User: The target is a single-stranded DNA-binding protein from Acidimicrobiaceae, and the binder is a nanobody.

Target sequence: MRSNTTTTMTAAMAASRQSRGESVNQVTLIGRLISSPDLRETPSGKHVTTVRIAVQAGYHSGFFDVVLWGQAAEFATRYLTKGRLVYVAGRLNSRQWHATDASTRRTVEIVANRLQALSRKSAPAAPAA

Starting nanobody: QVQLVESGGGLVQAGGTLKLSCAASGSIANIHIMAWYRQAPGKQRELVASITLGGSTYYADSVKGRFTISKDNAENTLYLRMNSLKPEDTAVYYCKALQLGRGDSAEYWGQGTQVTVSS

In silico complex, binder last:
Amino acid sequence: MRSNTTTTMTAAMAASRQSRGESVNQVTLIGRLISSPDLRETPSGKHVTTVRIAVQAGYHSGFFDVVLWGQAAEFATRYLTKGRLVYVAGRLNSRQWHATDASTRRTVEIVANRLQALSRKSAPAAPAA
Amino acid sequence: QVQLVESGGGLVQAGGTLKLSCAASGSIANIHIMAWYRQAPGKQRELVASITLGGSTYYADSVKGRFTISKDNAENTLYLRMNSLKPEDTAVYYCKALQLGRGDSAEYWGQGTQVTVSS
Repeated sequence: MRSNTTTTMTAAMAASRQSRGESVNQVTLIGRLISSPDLRETPSGKHVTTVRIAVQAGYHSGFFDVVLWGQAAEFATRYLTKGRLVYVAGRLNSRQWHATDASTRRTVEIVANRLQALSRKSAPAAPAA
Repeated sequence: QVQLVESGGGLVQAGGTLKLSCAASGSIANIHIMAWYRQAPGKQRELVASITLGGSTYYADSVKGRFTISKDNAENTLYLRMNSLKPEDTAVYYCKALQLGRGDSAEYWGQGTQVTVSS
């Protein structure tokens, strides 16, 4: 808290000063893209794409939205297509939004800081050089 | 490499309609985003609308519901249909293309076309 607007909330301010960086927010997944990336541009000119990956989770596949920014977004758009196996590292981002009916909805997405295309073939690499 | 040429601007009364075109030519493979920007006198250039290779669209709040962006892939032409024009839509409108080549990217801009909306 950088503002003094809550000076009357002294107990909350004291609690926040005692709070420390004890949270951990890390995600690492390997999964397959279920669709090809589609690069978008924000009003400020930043590049972004959201991809959905399928990850085997016990009896069912889990589906996770992964947000990629900048060069990672361009890389994914340039080189990845539906079905590609990828490694993703990042953090969870929880955000709220308001639906057309004015209800509040919550979405969880992964904001990636690392994305890596994985080979489907084992390391013999060159098929007949 | 990519040339963008806008057309279709002009003078129109408030409430009127215009359709802008942006013809793309040259080495046009791998254009992933095309967009319309505008710049009014004394203001910063702002994004009006965009369309992606996958067909997703974006509209600035100030034009949502009045403007429609579309692209003719066979003619490599981007369009902006502007309905219910207001004096505050008066600006130079620019076409932009983002190309993702192998390992590089490039932005291309047109020369702009003037739109003037009289009250």

Where do they meet?

Expert: The site spans the target's loop and strand residues from S36 to H47 and a helix bearing E74, T77, R78 and Y79. The nanobody's CDR1 lies against target L39 to E41 and T77, CDR2 meets D38, R40 and P43, and CDR3 reaches E41, H47 and the helix. Numbering is sequential along each chain, with no antibody scheme. All structures and effects on binding are computed rather than measured.

User: Does the nanobody mutation L100->F make association with the target less stable?

Expert: Yes, predicted association becomes far less stable. In CDR3, L100 nestles against target L39, E74 and T77, whereas the phenylalanine candidate cannot be placed reliably. The space probably suits leucine better than a larger, rigid ring. The starting design remains the current lead.

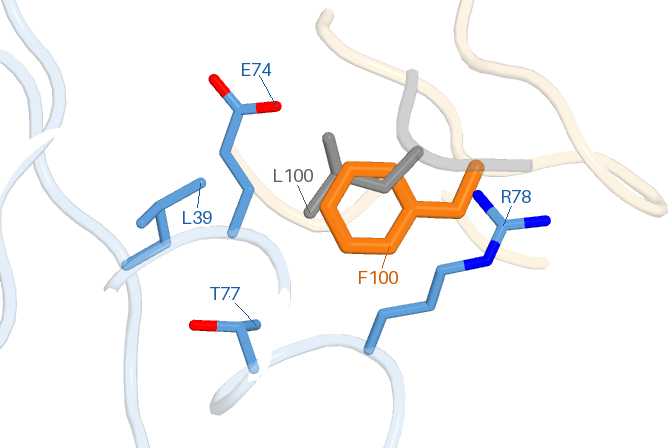
L100->F near target L39, E74, T77 and R78, with the old side chain gray, the new one orange and target residues blue. Dashes in these pictures mark polar contacts in a single prediction; the text goes by what most predictions agree on, which may be fewer bonds.

User: Is G101->Y affinity-enhancing, affinity-reducing or neutral?

Expert: Strongly affinity-reducing, as modelled. G101 in CDR3 makes a backbone hydrogen bond to target R78, and with tyrosine no dependable binding arrangement emerges. A bulky ring may crowd the loop against the helix. Glycine stays.

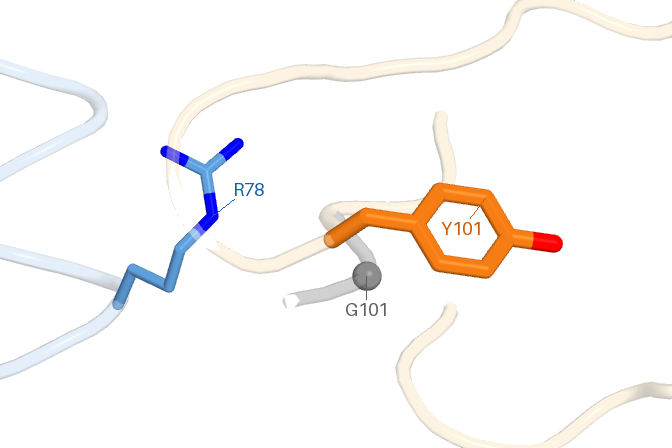
G101->Y near target R78, with the candidate laid onto the earlier pose.

User: Say whether A29->S with G54->K hurts or helps binding.

Expert: The pair helps predicted binding. Position 29 in CDR1 has no consistent target contact either way. In CDR2, K54 keeps glycine's backbone hydrogen bond to target D38, rests against S36 and D38, and adds a hydrogen bond to the S36 backbone. Lysine's reach and positive charge plausibly suit this acidic spot, though the mutations are not separated here. Both enter the current lead.

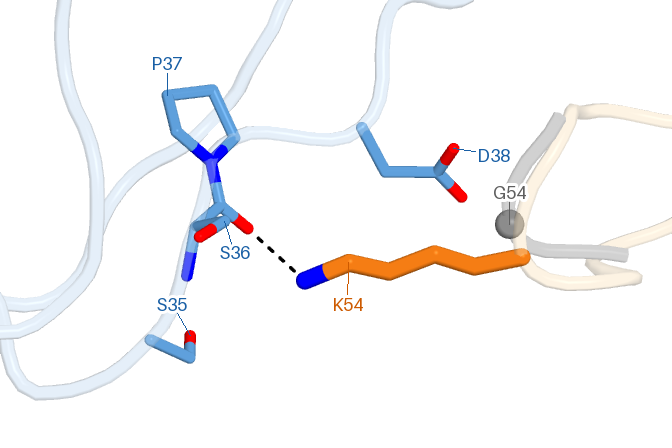
G54->K beside target S35, S36, P37 and D38.

User: Any binding benefit from D104->G with S105->D?

Expert: None, it's a large predicted liability. In CDR3, D104 makes a backbone hydrogen bond to target R78, and S105 grazes E74 and R78. The candidate has no trustworthy placement. Glycine might loosen the loop, or the new aspartate might repel E74. Neither is kept.

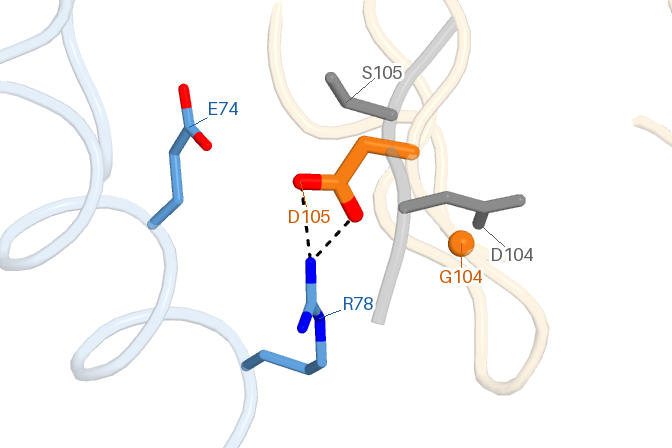
D104->G and S105->D near target E74 and R78.

User: Does L98->A with G103->L make association less stable?

Expert: No, computed stability is about the same. In CDR3, L98 leans on target H47, while alanine only skims E41 and H47. Position 103 brushes target R78 and Y79 with either residue. Binder H32 gains contact with target L39, and binder R102 gains a backbone hydrogen bond to Y79, perhaps offsetting the lost packing. The current lead stands.

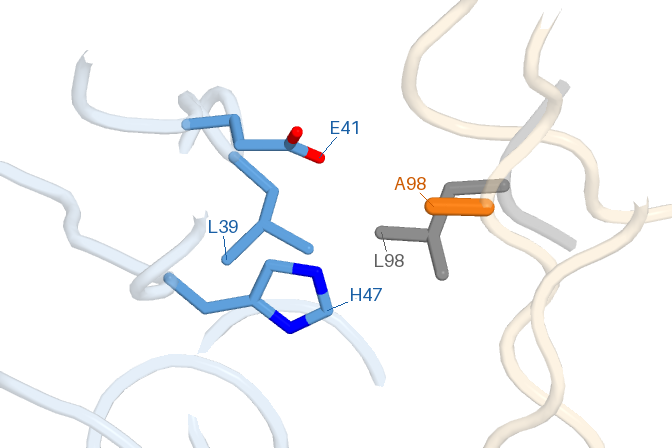
L98->A near target L39, E41 and H47.

User: Classify the candidate combining I33->V, T52->S and L53->R.

Expert: Affinity-enhancing, by prediction. V33 in CDR1 keeps isoleucine's contacts with target L39, R40 and E41. In CDR2, S52 retains the hydrogen bond to D38 but sheds threonine's packing against D38 and R40, while position 53 still only grazes D38. Binder S50 gains a hydrogen bond to the target's E41 backbone, and binder S56 settles against R40. Smaller side chains may allow closer seating, but no single mutation can be credited, and binder K54 loses its packing against S36. All three join the current lead.

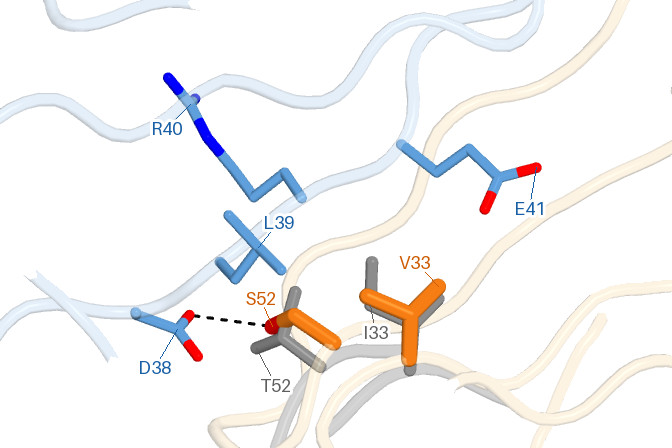
I33->V and T52->S beside target D38, L39, R40 and E41.

User: Does S105->Y hurt or help?

Expert: Neither, in the prediction. In the current lead, S105 hydrogen-bonds to target E74. Tyrosine instead lies against H47 and E74, and binder L100 gains contact with R78. Trading a polar bond for packing seems to come out even, so serine stays.

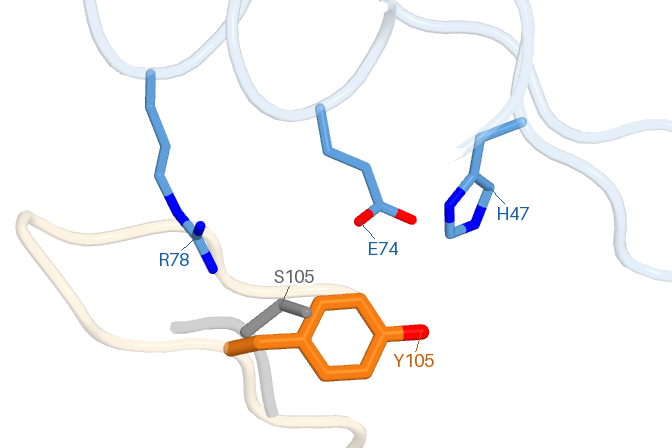
S105->Y near target H47, E74 and R78.

User: Any binding benefit from S50->K?

Expert: None, it's expected to be a major liability. S50 in CDR2 hydrogen-bonds to the target's E41 backbone. Lysine finds no lasting contact, and the nanobody sits differently, suggesting that a long side chain cannot fit so near the strand. It is dropped.

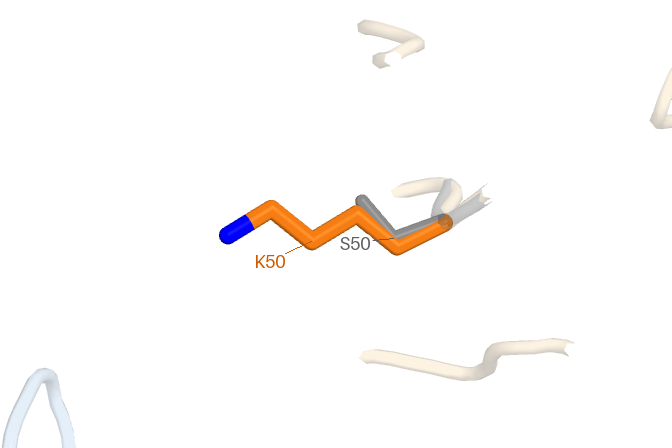
S50->K, with the old binder laid onto the new pose and no target residue close enough to draw.

User: Does S52->K make association less stable?

Expert: Yes, far less stable as computed. S52 hydrogen-bonds to target D38, while the lysine candidate yields no reliable complex. Although lysine complements aspartate's charge, it probably lacks room here. Serine is retained.

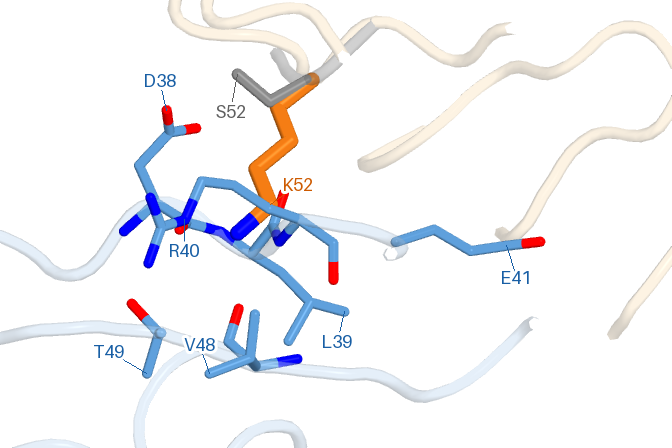
S52->K laid onto the earlier pose, near target D38 to E41, V48 and T49.

User: How would you classify K54->A?

Expert: Affinity-reducing, as predicted. Alanine preserves the backbone hydrogen bond and packing with target D38 but loses lysine's bond to the S36 backbone. Binder V33 also loses contact with E41, and binder S56 with R40. A long polar side chain may help seat CDR2, and K54 stays.

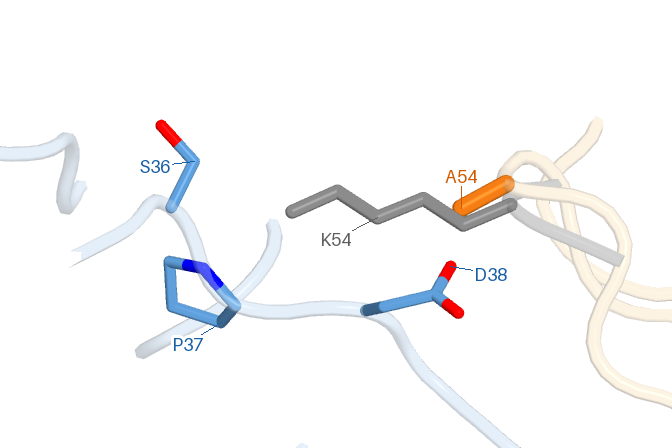
K54->A beside target S36, P37 and D38.

User: Say whether S52->N with Y58->F hurts or helps.

Expert: It hurts predicted binding badly. N52 keeps the hydrogen bond to target D38 and adds one to the L39 backbone. Also in CDR2, Y58 hydrogen-bonds to target R40 and covers E41, T42 and P43, whereas phenylalanine retains only P43. Binder Y37 gains packing against E41, but V33 and S50 lose their E41 contacts, and K54 loses its backbone bond to D38. Asparagine may displace the loop, the missing hydroxyl may matter, or both. Neither is kept.

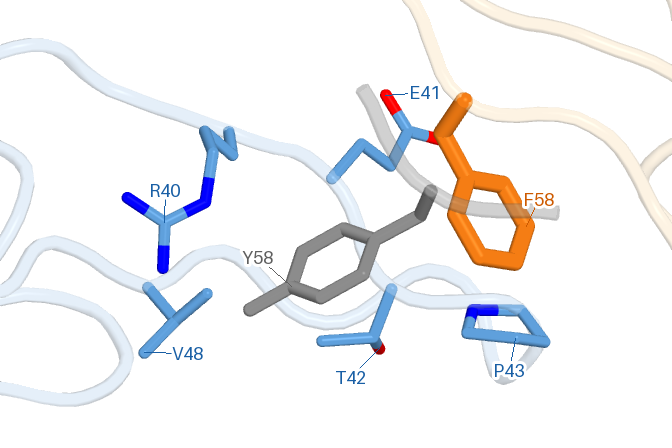
Y58->F near target R40 to P43 and V48.

User: Any binding benefit from Y58->D?

Expert: Yes, a predicted benefit. Aspartate replaces tyrosine's hydrogen bond to target R40 with a salt bridge and gives up the ring's contacts with E41, T42 and P43. Pairing with the arginine's charge appears to outweigh that packing. D58 enters the current lead.

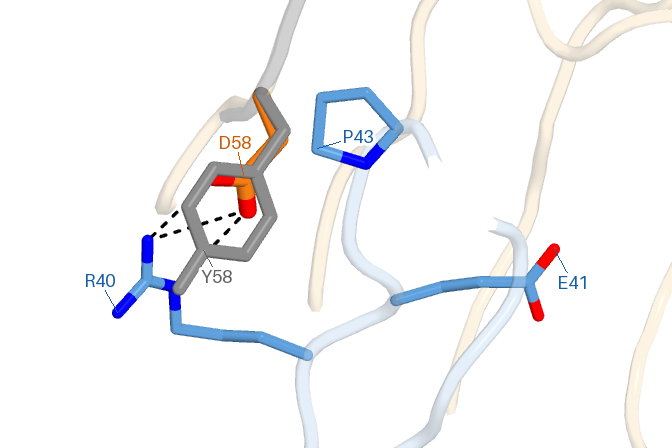
Y58->D near target R40, E41 and P43, with the old binder laid onto the new pose.

User: Does D104->I make association less stable?

Expert: No, modelled stability is about the same. The backbone hydrogen bond to target R78 gives way to a glancing contact, and binder G103 loses its backbone bond to Y79. The contacts don't explain why these losses are tolerated, but aspartate itself seems dispensable. The current lead is unchanged.

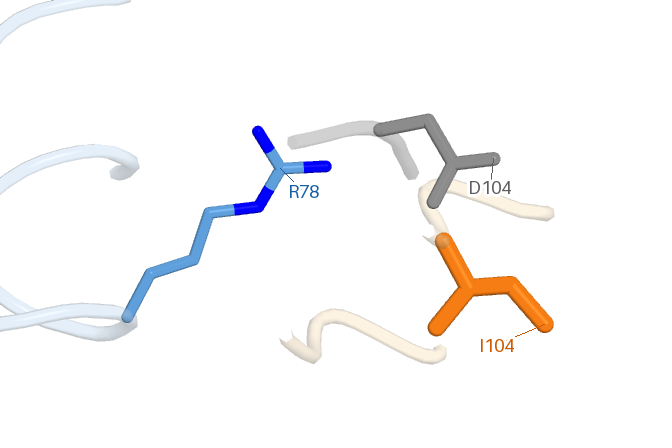
D104->I beside target R78.

User: Classify S29->D, G103->D and S105->A together.

Expert: Sharply affinity-reducing, by prediction. S29 has no regular target partner, but G103 makes a backbone hydrogen bond to target Y79, and S105 bonds to E74. The candidate's placement is too uncertain to read contacts from. Added negative charge and a lost hydroxyl may unsettle CDR3, though no mutation can be singled out. All are discarded.

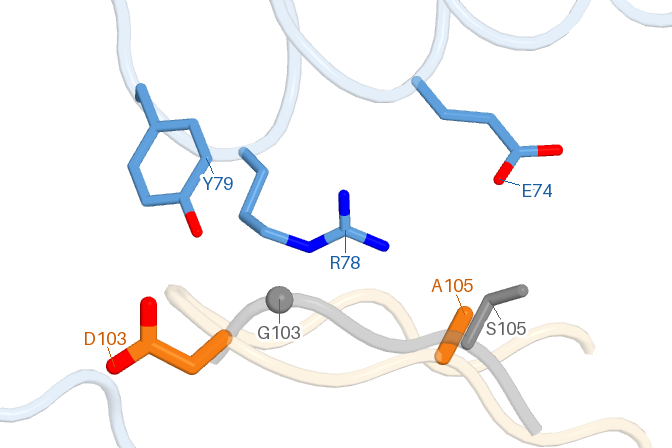
G103->D and S105->A laid onto the earlier pose, near target E74, R78 and Y79.

User: Do S50->R, R53->E and Y59->F together hurt or help?

Expert: They greatly hurt computed binding. In CDR2, S50 bonds to the target's E41 backbone, while R53 and Y59 lightly touch D38 and P43, respectively. No convincing complex emerges afterward. Arginine may crowd position 50, as lysine seems to, and glutamate could repel D38. None is carried forward.

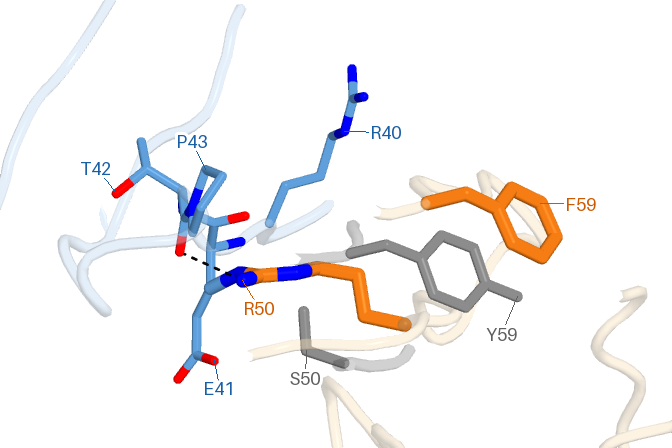
S50->R and Y59->F near target R40, E41, T42 and P43.

User: Any binding benefit from K54->Q, G101->L and A106->V?

Expert: No benefit and no harm are predicted. Q54 keeps both contacts with target D38 but loses the S36 bond, so that bond alone may not explain lysine's advantage over alanine. L101 preserves the backbone bond to R78, suggesting glycine is not essential. Position 106 in CDR3 makes no persistent contact either way, and binder S105 gains a hydrogen bond to R78. These effects could mask one another, and the current lead stays.

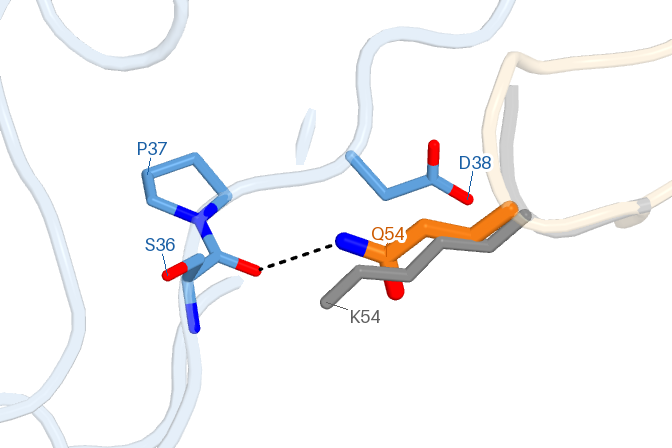
K54->Q beside target S36, P37 and D38.

User: Which design is best overall?

Expert: The one carrying A29->S, I33->V, T52->S, L53->R, G54->K and Y58->D. Its predicted binding is far better than the starting nanobody's, and its interface is modelled with confidence.

Final sequence: QVQLVESGGGLVQAGGTLKLSCAASGSISNIHVMAWYRQAPGKQRELVASISRKGSTDYADSVKGRFTISKDNAENTLYLRMNSLKPEDTAVYYCKALQLGRGDSAEYWGQGTQVTVSS

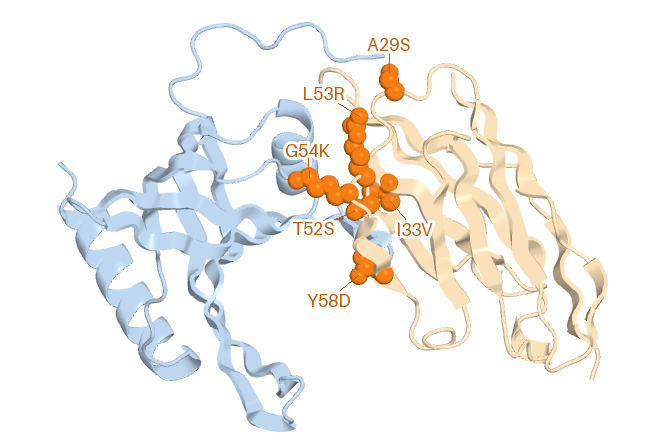
The whole final complex, with the target pale blue, the binder pale orange and side chains that differ from the start as orange spheres.

User: What does this target want from a binder?

Expert: The predictions favor a polar CDR2, with small serines at 50 and 52 bonding to the target's E41 backbone and D38, a long polar residue at 54 beside S36 and D38, and aspartate at 58 paired with R40. Target E41 also takes a hydrogen bond from binder Y37 and a salt bridge from K96.

Packing comes from binder V33 and L47 along the target's L39 to P43 stretch, L98 against H47, and H32 and L100 against the helix. The CDR3 backbone bonds to target R78 and Y79, and binder S105 to E74.

The predictions disfavor long basic side chains at binder 50 and 52, phenylalanine at 100, tyrosine at 101 and alanine at 54. They also disfavor N52 with F58, and combinations placing aspartate at 103 or 105, although the individual causes there remain unresolved.